# Nanobody edits against a putative acyl carrier protein from Pseudomonas

A binder at this site had to cover aromatic and aliphatic side chains while accommodating the carboxylates beside them, which are costly to bury without a partner. The target was a putative acyl carrier protein from Pseudomonas, and the site was mostly helical. Every structure and binding effect here came from computational prediction, and none was measured.

Target sequence: MDKKTTIKHWLVAYIADLVGIDQAEVAQDVPFSTFGLDSAAVIGMTGDLSDWLSTEIDPTVVYEHPTIEALATHAWEASETAAA

Starting nanobody sequence: QVQLQESGGGLVQAGDSLRLSCAASGRTVIPAAMGWFRQAPGKEREFVAGIIALDDSTHYADFVKGRFTISRDNVKNTVYLQMNSLKPEDTAVYYCAAHRKRPLDGGWGDADYWGQGTQVTVSS

Computed backbone of the complex, before any changes:
Amino acid sequence: MDKKTTIKHWLVAYIADLVGIDQAEVAQDVPFSTFGLDSAAVIGMTGDLSDWLSTEIDPTVVYEHPTIEALATHAWEASETAAA
Amino acid sequence: QVQLQESGGGLVQAGDSLRLSCAASGRTVIPAAMGWFRQAPGKEREFVAGIIALDDSTHYADFVKGRFTISRDNVKNTVYLQMNSLKPEDTAVYYCAAHRKRPLDGGWGDADYWGQGTQVTVSS
């Protein structure tokens, strides 16, 4: 499984656990606010993702990348740059 | 928090195979890395194998010599240790370990979470 897909699965699992829904119900192309997540929750999630990747991700990127798909793409690109 | 549950241990004969499983559960359900350690009576706990979730890269202790294979299930946050050609020297309690951050350069022993262990006994 490729790295971007793995990051998407991490985000799906994280959000499903946080809001108490099935992972299959976590749409990857909708804003995080769709799940009822406030800014503090989304910033915290981004920090946990940064730790998981061992890559610094500015938490404010969620405002430019407000979906699982967009954030995972950004995180994957950041992880590839840091690995170089 | 993450909870780790090992299974699959038991009593086997030398030369047999055994497959250990470790399931991770909890609020953050996908650890960055998972691994196996073992401890025989009167010995220090030692690294056996580790796997990185992001890219499935694997690391093995030298004594494994290709006899053990670590793998994971992409969906279930479960890690496996396939142990082939078992020897009496492999007799130990096997512990699952999980890392919140990817371990670097031999940091496998600094895991954030540890299981209770499963006994593997290999008779001659």

Numbering runs sequentially along each chain, without an antibody scheme. Initially, the binder's Ile30 (CDR1) lay against target His9 and Trp10, Ala32 (CDR1) against Trp52, Leu54 (CDR2) against Lys3, Ile7, Trp52 and Leu53, and Lys101 (CDR3) against Asp51. Each mutant was made from, and compared with, the best design so far, called the template. Edits always refer to binder residues.

## Pro31→Val and Lys101→Arg

With Pro31→Val and Lys101→Arg adopted, the target was expected to be held more tightly. In CDR1, Pro31 had only grazed target Trp52, whereas Val31 made a backbone hydrogen bond to it, perhaps because valine has the amide hydrogen that proline lacks. Arg101 kept lysine's contact with target Asp51 and added a salt bridge.

The pose also shifted. Binder Arg27 engaged target Tyr14 and Asp48, and binder Val29 hydrogen-bonded through its backbone to Trp10, while binder Ile30 and Leu54 gave up some contacts. Neither edit could be credited alone, and both entered the template.

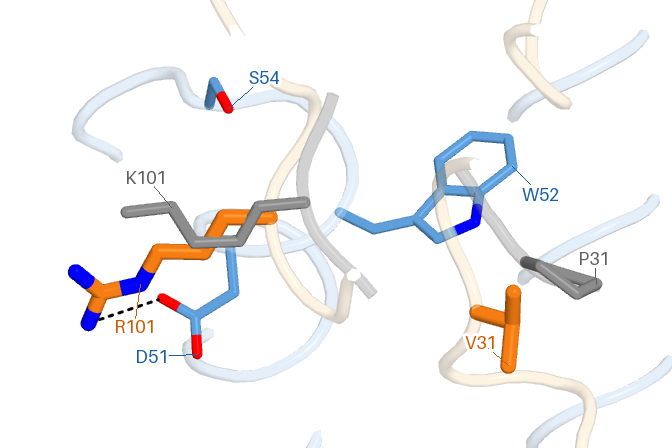
Pro31→Val and Lys101→Arg near target Asp51, Trp52 and Ser54, with old side chains gray, new ones orange and target residues blue. Here and below, any dashes link polar atoms that lie close in one sampled model; the text follows the consensus of the predictions, so the two can differ.

## Leu54→Tyr and Arg100→Gly

Leu54→Tyr with Arg100→Gly seemed, in the model, highly unfavorable to binding. Leu54 had nestled among target Lys3, Thr6, Trp52 and Leu53, and Arg100 (CDR3) had formed salt bridges with Asp48 and Asp51. The mutant could not be placed reliably, so added bulk, lost charge or both may have been responsible.

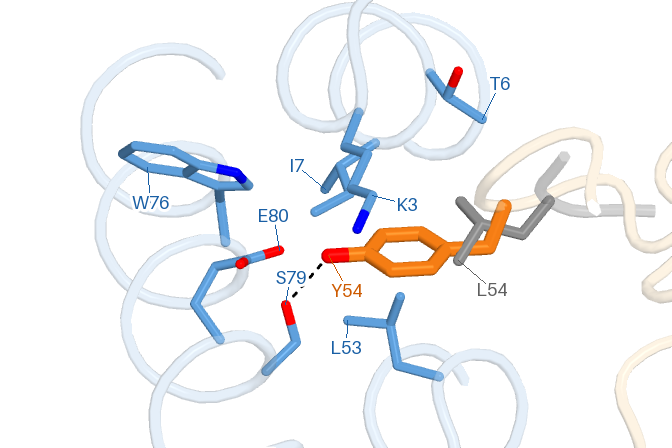
Leu54→Tyr with target Lys3, Thr6, Ile7 and Leu53.

## Val31→Asp and Leu54→Met

Val31→Asp and Leu54→Met were evaluated together, and the computed call was unfavorable. Asp31 lost the backbone bond to target Trp52, and Met54 kept leucine's contacts apart from Thr6. Binder Arg27 and Val29 lost their polar contacts, although Thr28 and Ile30 found new ones. A carboxylate may have suited this acidic surface poorly, but the edits were not separated.

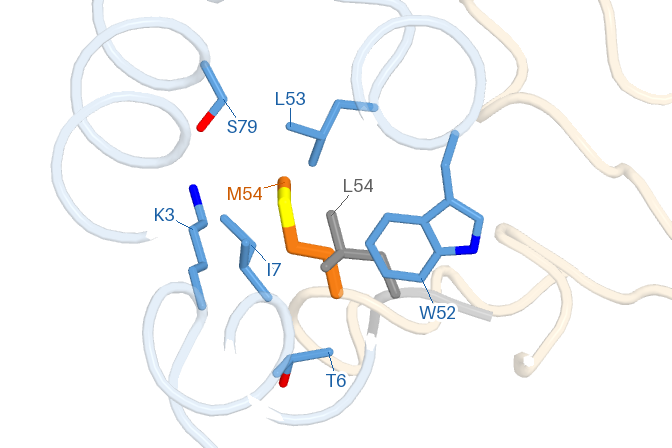
Leu54→Met with target Lys3, Thr6, Trp52 and Leu53.

## Val31→Leu and Arg101→Lys

When the binder was modified through Val31→Leu and Arg101→Lys, its predicted affinity fell sharply. Leu31 lost the backbone bond to target Trp52, and Lys101 touched Asp51 without a salt bridge. CDR1 reverted toward its starting contacts. Since leucine also has an amide hydrogen, that feature alone was insufficient; valine's branched shape or arginine's guanidinium may have held the loop in place.

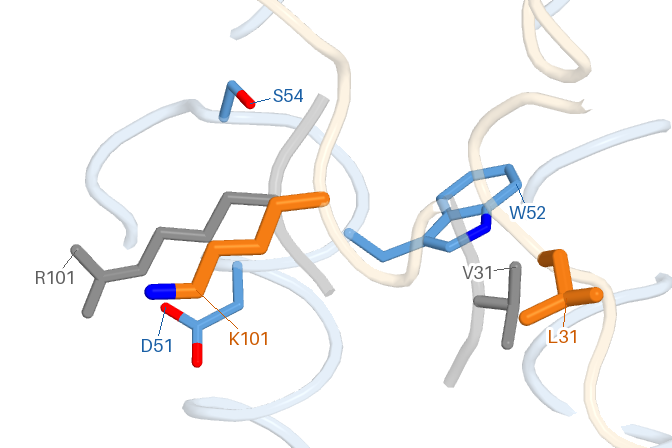
Val31→Leu and Arg101→Lys near target Asp51, Trp52 and Ser54.

## Leu54→Tyr and Arg101→Gly

In our computational screen, Leu54→Tyr with Arg101→Gly was predicted to weaken binding greatly. The edits replaced the leucine beside target Trp52 and Leu53 and removed an arginine paired with Asp51, and no dependable pose emerged. Tyr54 was again a suspect, but again came with the loss of an arginine.

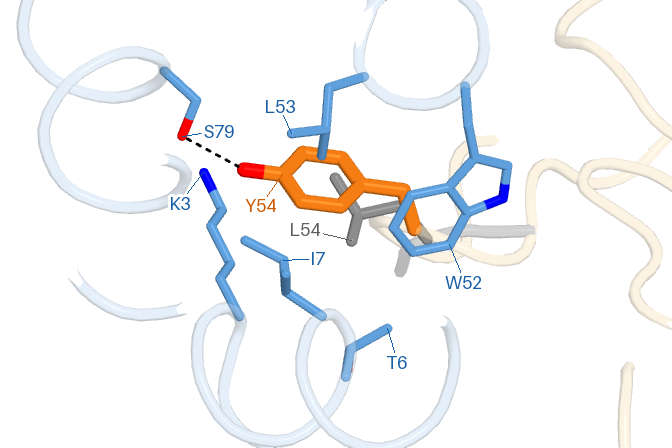
Leu54→Tyr with target Lys3, Thr6, Trp52 and Leu53.

## Arg100→Asn

With Arg100→Asn in place, the target was expected to be held more weakly. Short, neutral asparagine only brushed target Asp51 and Trp52, losing arginine's salt bridges to Asp48 and Asp51. Binder Arg27 also let go of Tyr14 and Asp48. New CDR2 contacts with target Lys3 and Ile7 apparently did not compensate.

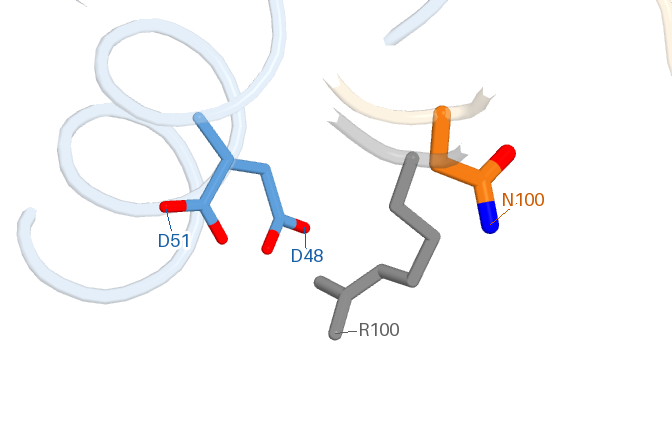
Arg100→Asn beside target Asp48 and Asp51.

## Ala53→Ile and Arg102→Phe

Placed in the template, Ala53→Ile and Arg102→Phe seemed unfavorable to predicted binding. Ile53 (CDR2) rested against target Trp52, as alanine had. Arg102 (CDR3) had hydrogen-bonded to the backbone of target Leu53 and through its own backbone to Ser54, whereas Phe102 merely leaned on Ser54. Those lost bonds were a plausible cause.

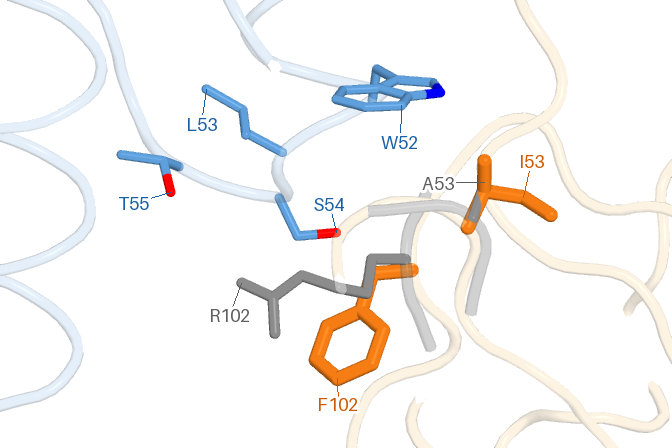
Ala53→Ile and Arg102→Phe with target Trp52, Leu53, Ser54 and Thr55.

## Arg100→Leu

Arg100→Leu was evaluated computationally, and the call was unfavorable. Like asparagine, leucine lost the salt bridges to target Asp48 and Asp51, and binder Arg27 again disengaged, despite new contacts from binder Asp55 and Leu104. Polar and nonpolar replacements fared alike, suggesting that arginine's charge and reach mattered.

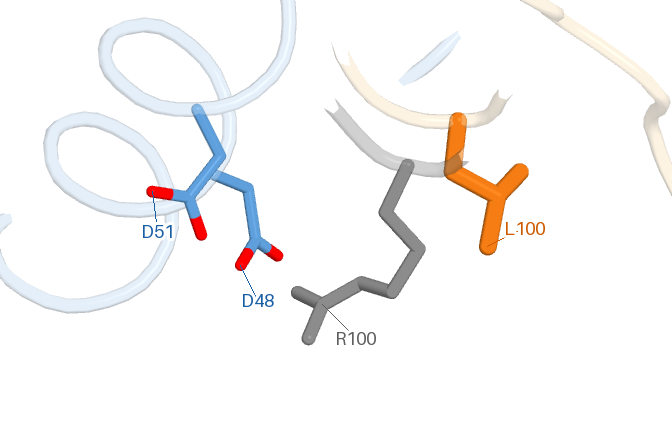
Arg100→Leu beside target Asp48 and Asp51.

## Arg102→Phe

Arg102→Phe alone made the binder's modelled affinity fall steeply. Phe102 kept its contact and backbone bond with target Ser54, but its ring could not replace arginine's hydrogen bond to the Leu53 backbone. This helix end probably favored a side-chain donor. The contacts did not explain why the loss had been milder alongside Ala53→Ile.

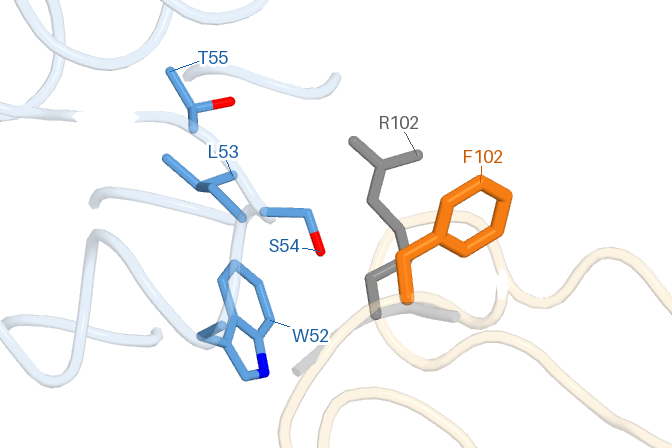
Arg102→Phe with target Trp52, Leu53, Ser54 and Thr55.

## Leu54→Asp

The screen predicted that Leu54→Asp would weaken binding severely. Leucine's contacts with target Lys3, Thr6, Trp52 and Leu53 gave way to an uncertain pose. Despite the nearby lysine, a carboxylate was probably too costly to bury in this largely nonpolar patch.

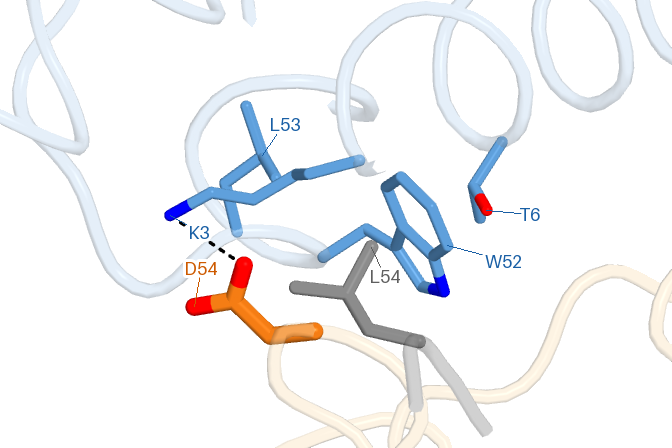
Leu54→Asp with target Lys3, Thr6, Trp52 and Leu53.

## Arg27→Gly and Arg100→Lys

With Arg27→Gly and Arg100→Lys adopted, a far weaker hold on the target was predicted. Gly27 (CDR1) lost arginine's links to target Tyr14 and Asp48, and Lys100, although positive, formed no salt bridge with Asp48 or Asp51. The backbone bonds of binder Val29 and Val31 also disappeared. Charge alone may not have sufficed at position 100, though the glycine confounded that reading.

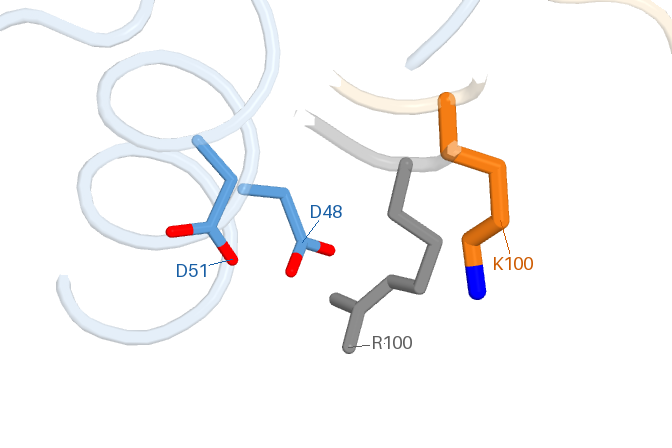
Arg100→Lys beside target Asp48 and Asp51.

## Leu54→Thr and Arg101→Tyr

Leu54→Thr with Arg101→Tyr appeared strongly unfavorable to computed binding. The model found no trustworthy arrangement for this mutant. Threonine offered less nonpolar surface than leucine to target Trp52 and Leu53, and tyrosine could not replace the salt bridge to Asp51. Either could have accounted for the loss.

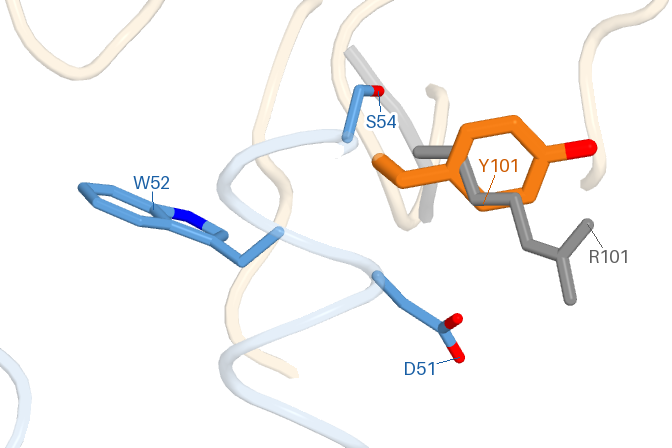
Arg101→Tyr laid onto the template's pose, near target Asp51, Trp52 and Ser54.

## Ala32→Val

Ala32→Val was assessed for its predicted effect on binding, and the call was very unfavorable. Alanine's methyl group had sat directly against target Trp52, and with valine the complex could not be modelled with confidence. There was probably no room for a branched side chain.

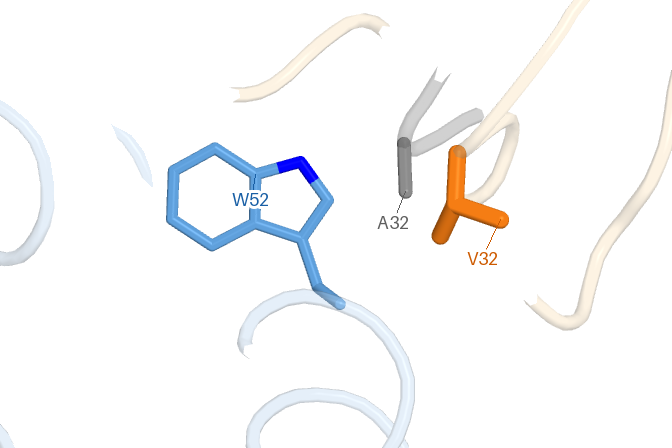
Ala32→Val beside target Trp52.

## Ala32→Phe

Through Ala32→Phe, the binder's expected affinity dropped sharply. An aromatic ring might in principle stack on target Trp52, but alanine's contact was replaced by another unreliable pose. Together with the valine result, this pointed to a tight size limit.

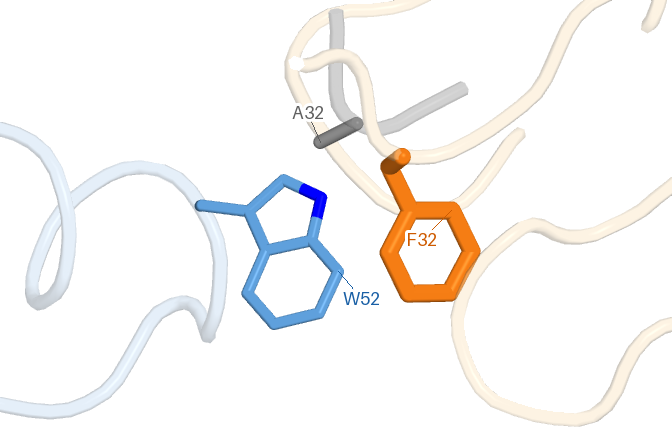
Ala32→Phe beside target Trp52.

## Arg27→Gln

In the screen, Arg27→Gln was predicted to weaken binding. Glutamine made no lasting contact where arginine had hydrogen-bonded to target Tyr14 and formed a salt bridge with Asp48. Binder Arg100 also lost its salt bridges, and Val29 its bond to target Trp10. Since replacing Arg100 had likewise dislodged Arg27, these arginines seemed to support a shared pose.

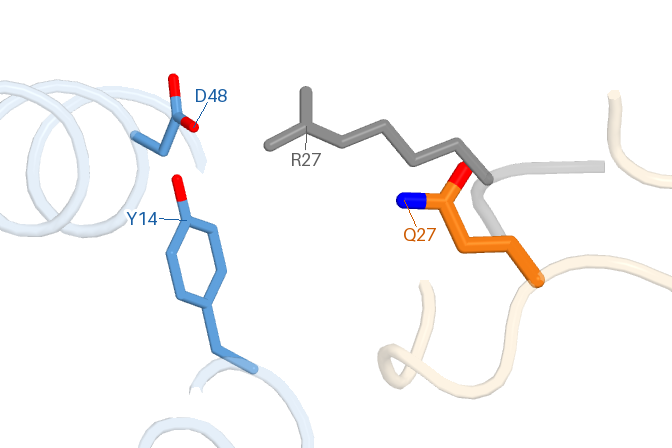
Arg27→Gln beside target Tyr14 and Asp48.

## Ile30→Met

With Ile30→Met adopted, the target was expected to be held more tightly. Isoleucine had only skimmed target Asp48 and Trp52, whereas methionine settled against Tyr14 and Asp48, probably helped by its longer, flexible side chain. Binder Arg27 left those residues for a salt bridge with target Asp17, and binder Asp55 reached Lys3. Arg100 lost its bridge to Asp48, so that pairing was apparently dispensable in this arrangement. The mutant became the template.

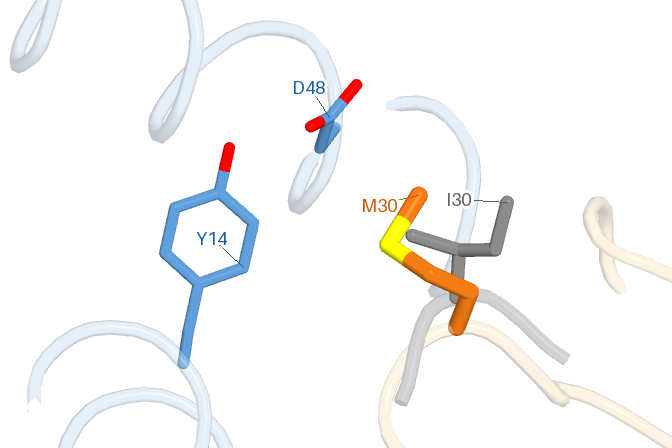
Ile30→Met beside target Tyr14 and Asp48.

## What the predictions favored at this site

The best design carried Pro31→Val, Lys101→Arg and Ile30→Met. It was predicted to bind far better than the starting nanobody, with a confidently modelled interface.

Final sequence: QVQLQESGGGLVQAGDSLRLSCAASGRTVMVAAMGWFRQAPGKEREFVAGIIALDDSTHYADFVKGRFTISRDNVKNTVYLQMNSLKPEDTAVYYCAAHRRRPLDGGWGDADYWGQGTQVTVSS

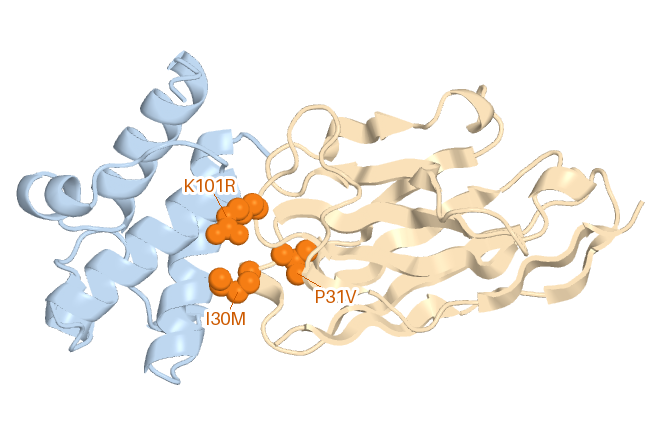
The final complex, with the target pale blue, the binder pale orange and side chains that differ from the start shown as orange spheres.

The predictions favored a close, mostly nonpolar fit around target Trp52 and the neighboring aromatics. In the binder, that meant a small alanine at 32, valine at 31 with its backbone bonded to Trp52, and leucine at 54 against Lys3, Thr6, Ile7, Trp52 and Leu53. Binder Val29 covered target Trp10, Ala13 and Tyr14, while a flexible methionine at 30 reached Tyr14 and Asp48.

Around this core they favored arginines: binder Arg27 for target Asp17, Arg101 for Asp51, and Arg102 for the backbone of Leu53. Arginine was also preferred at 100, although it was varied only before Met30 rearranged the contacts.

The changes to avoid, by these predictions, were added bulk at binder position 32, a carboxylate at 54, and neutral replacements for the arginines. Lysine at 100 or 101, and the other substitutions at 31 and 54, appeared only in weaker combinations, so their individual costs remained uncertain.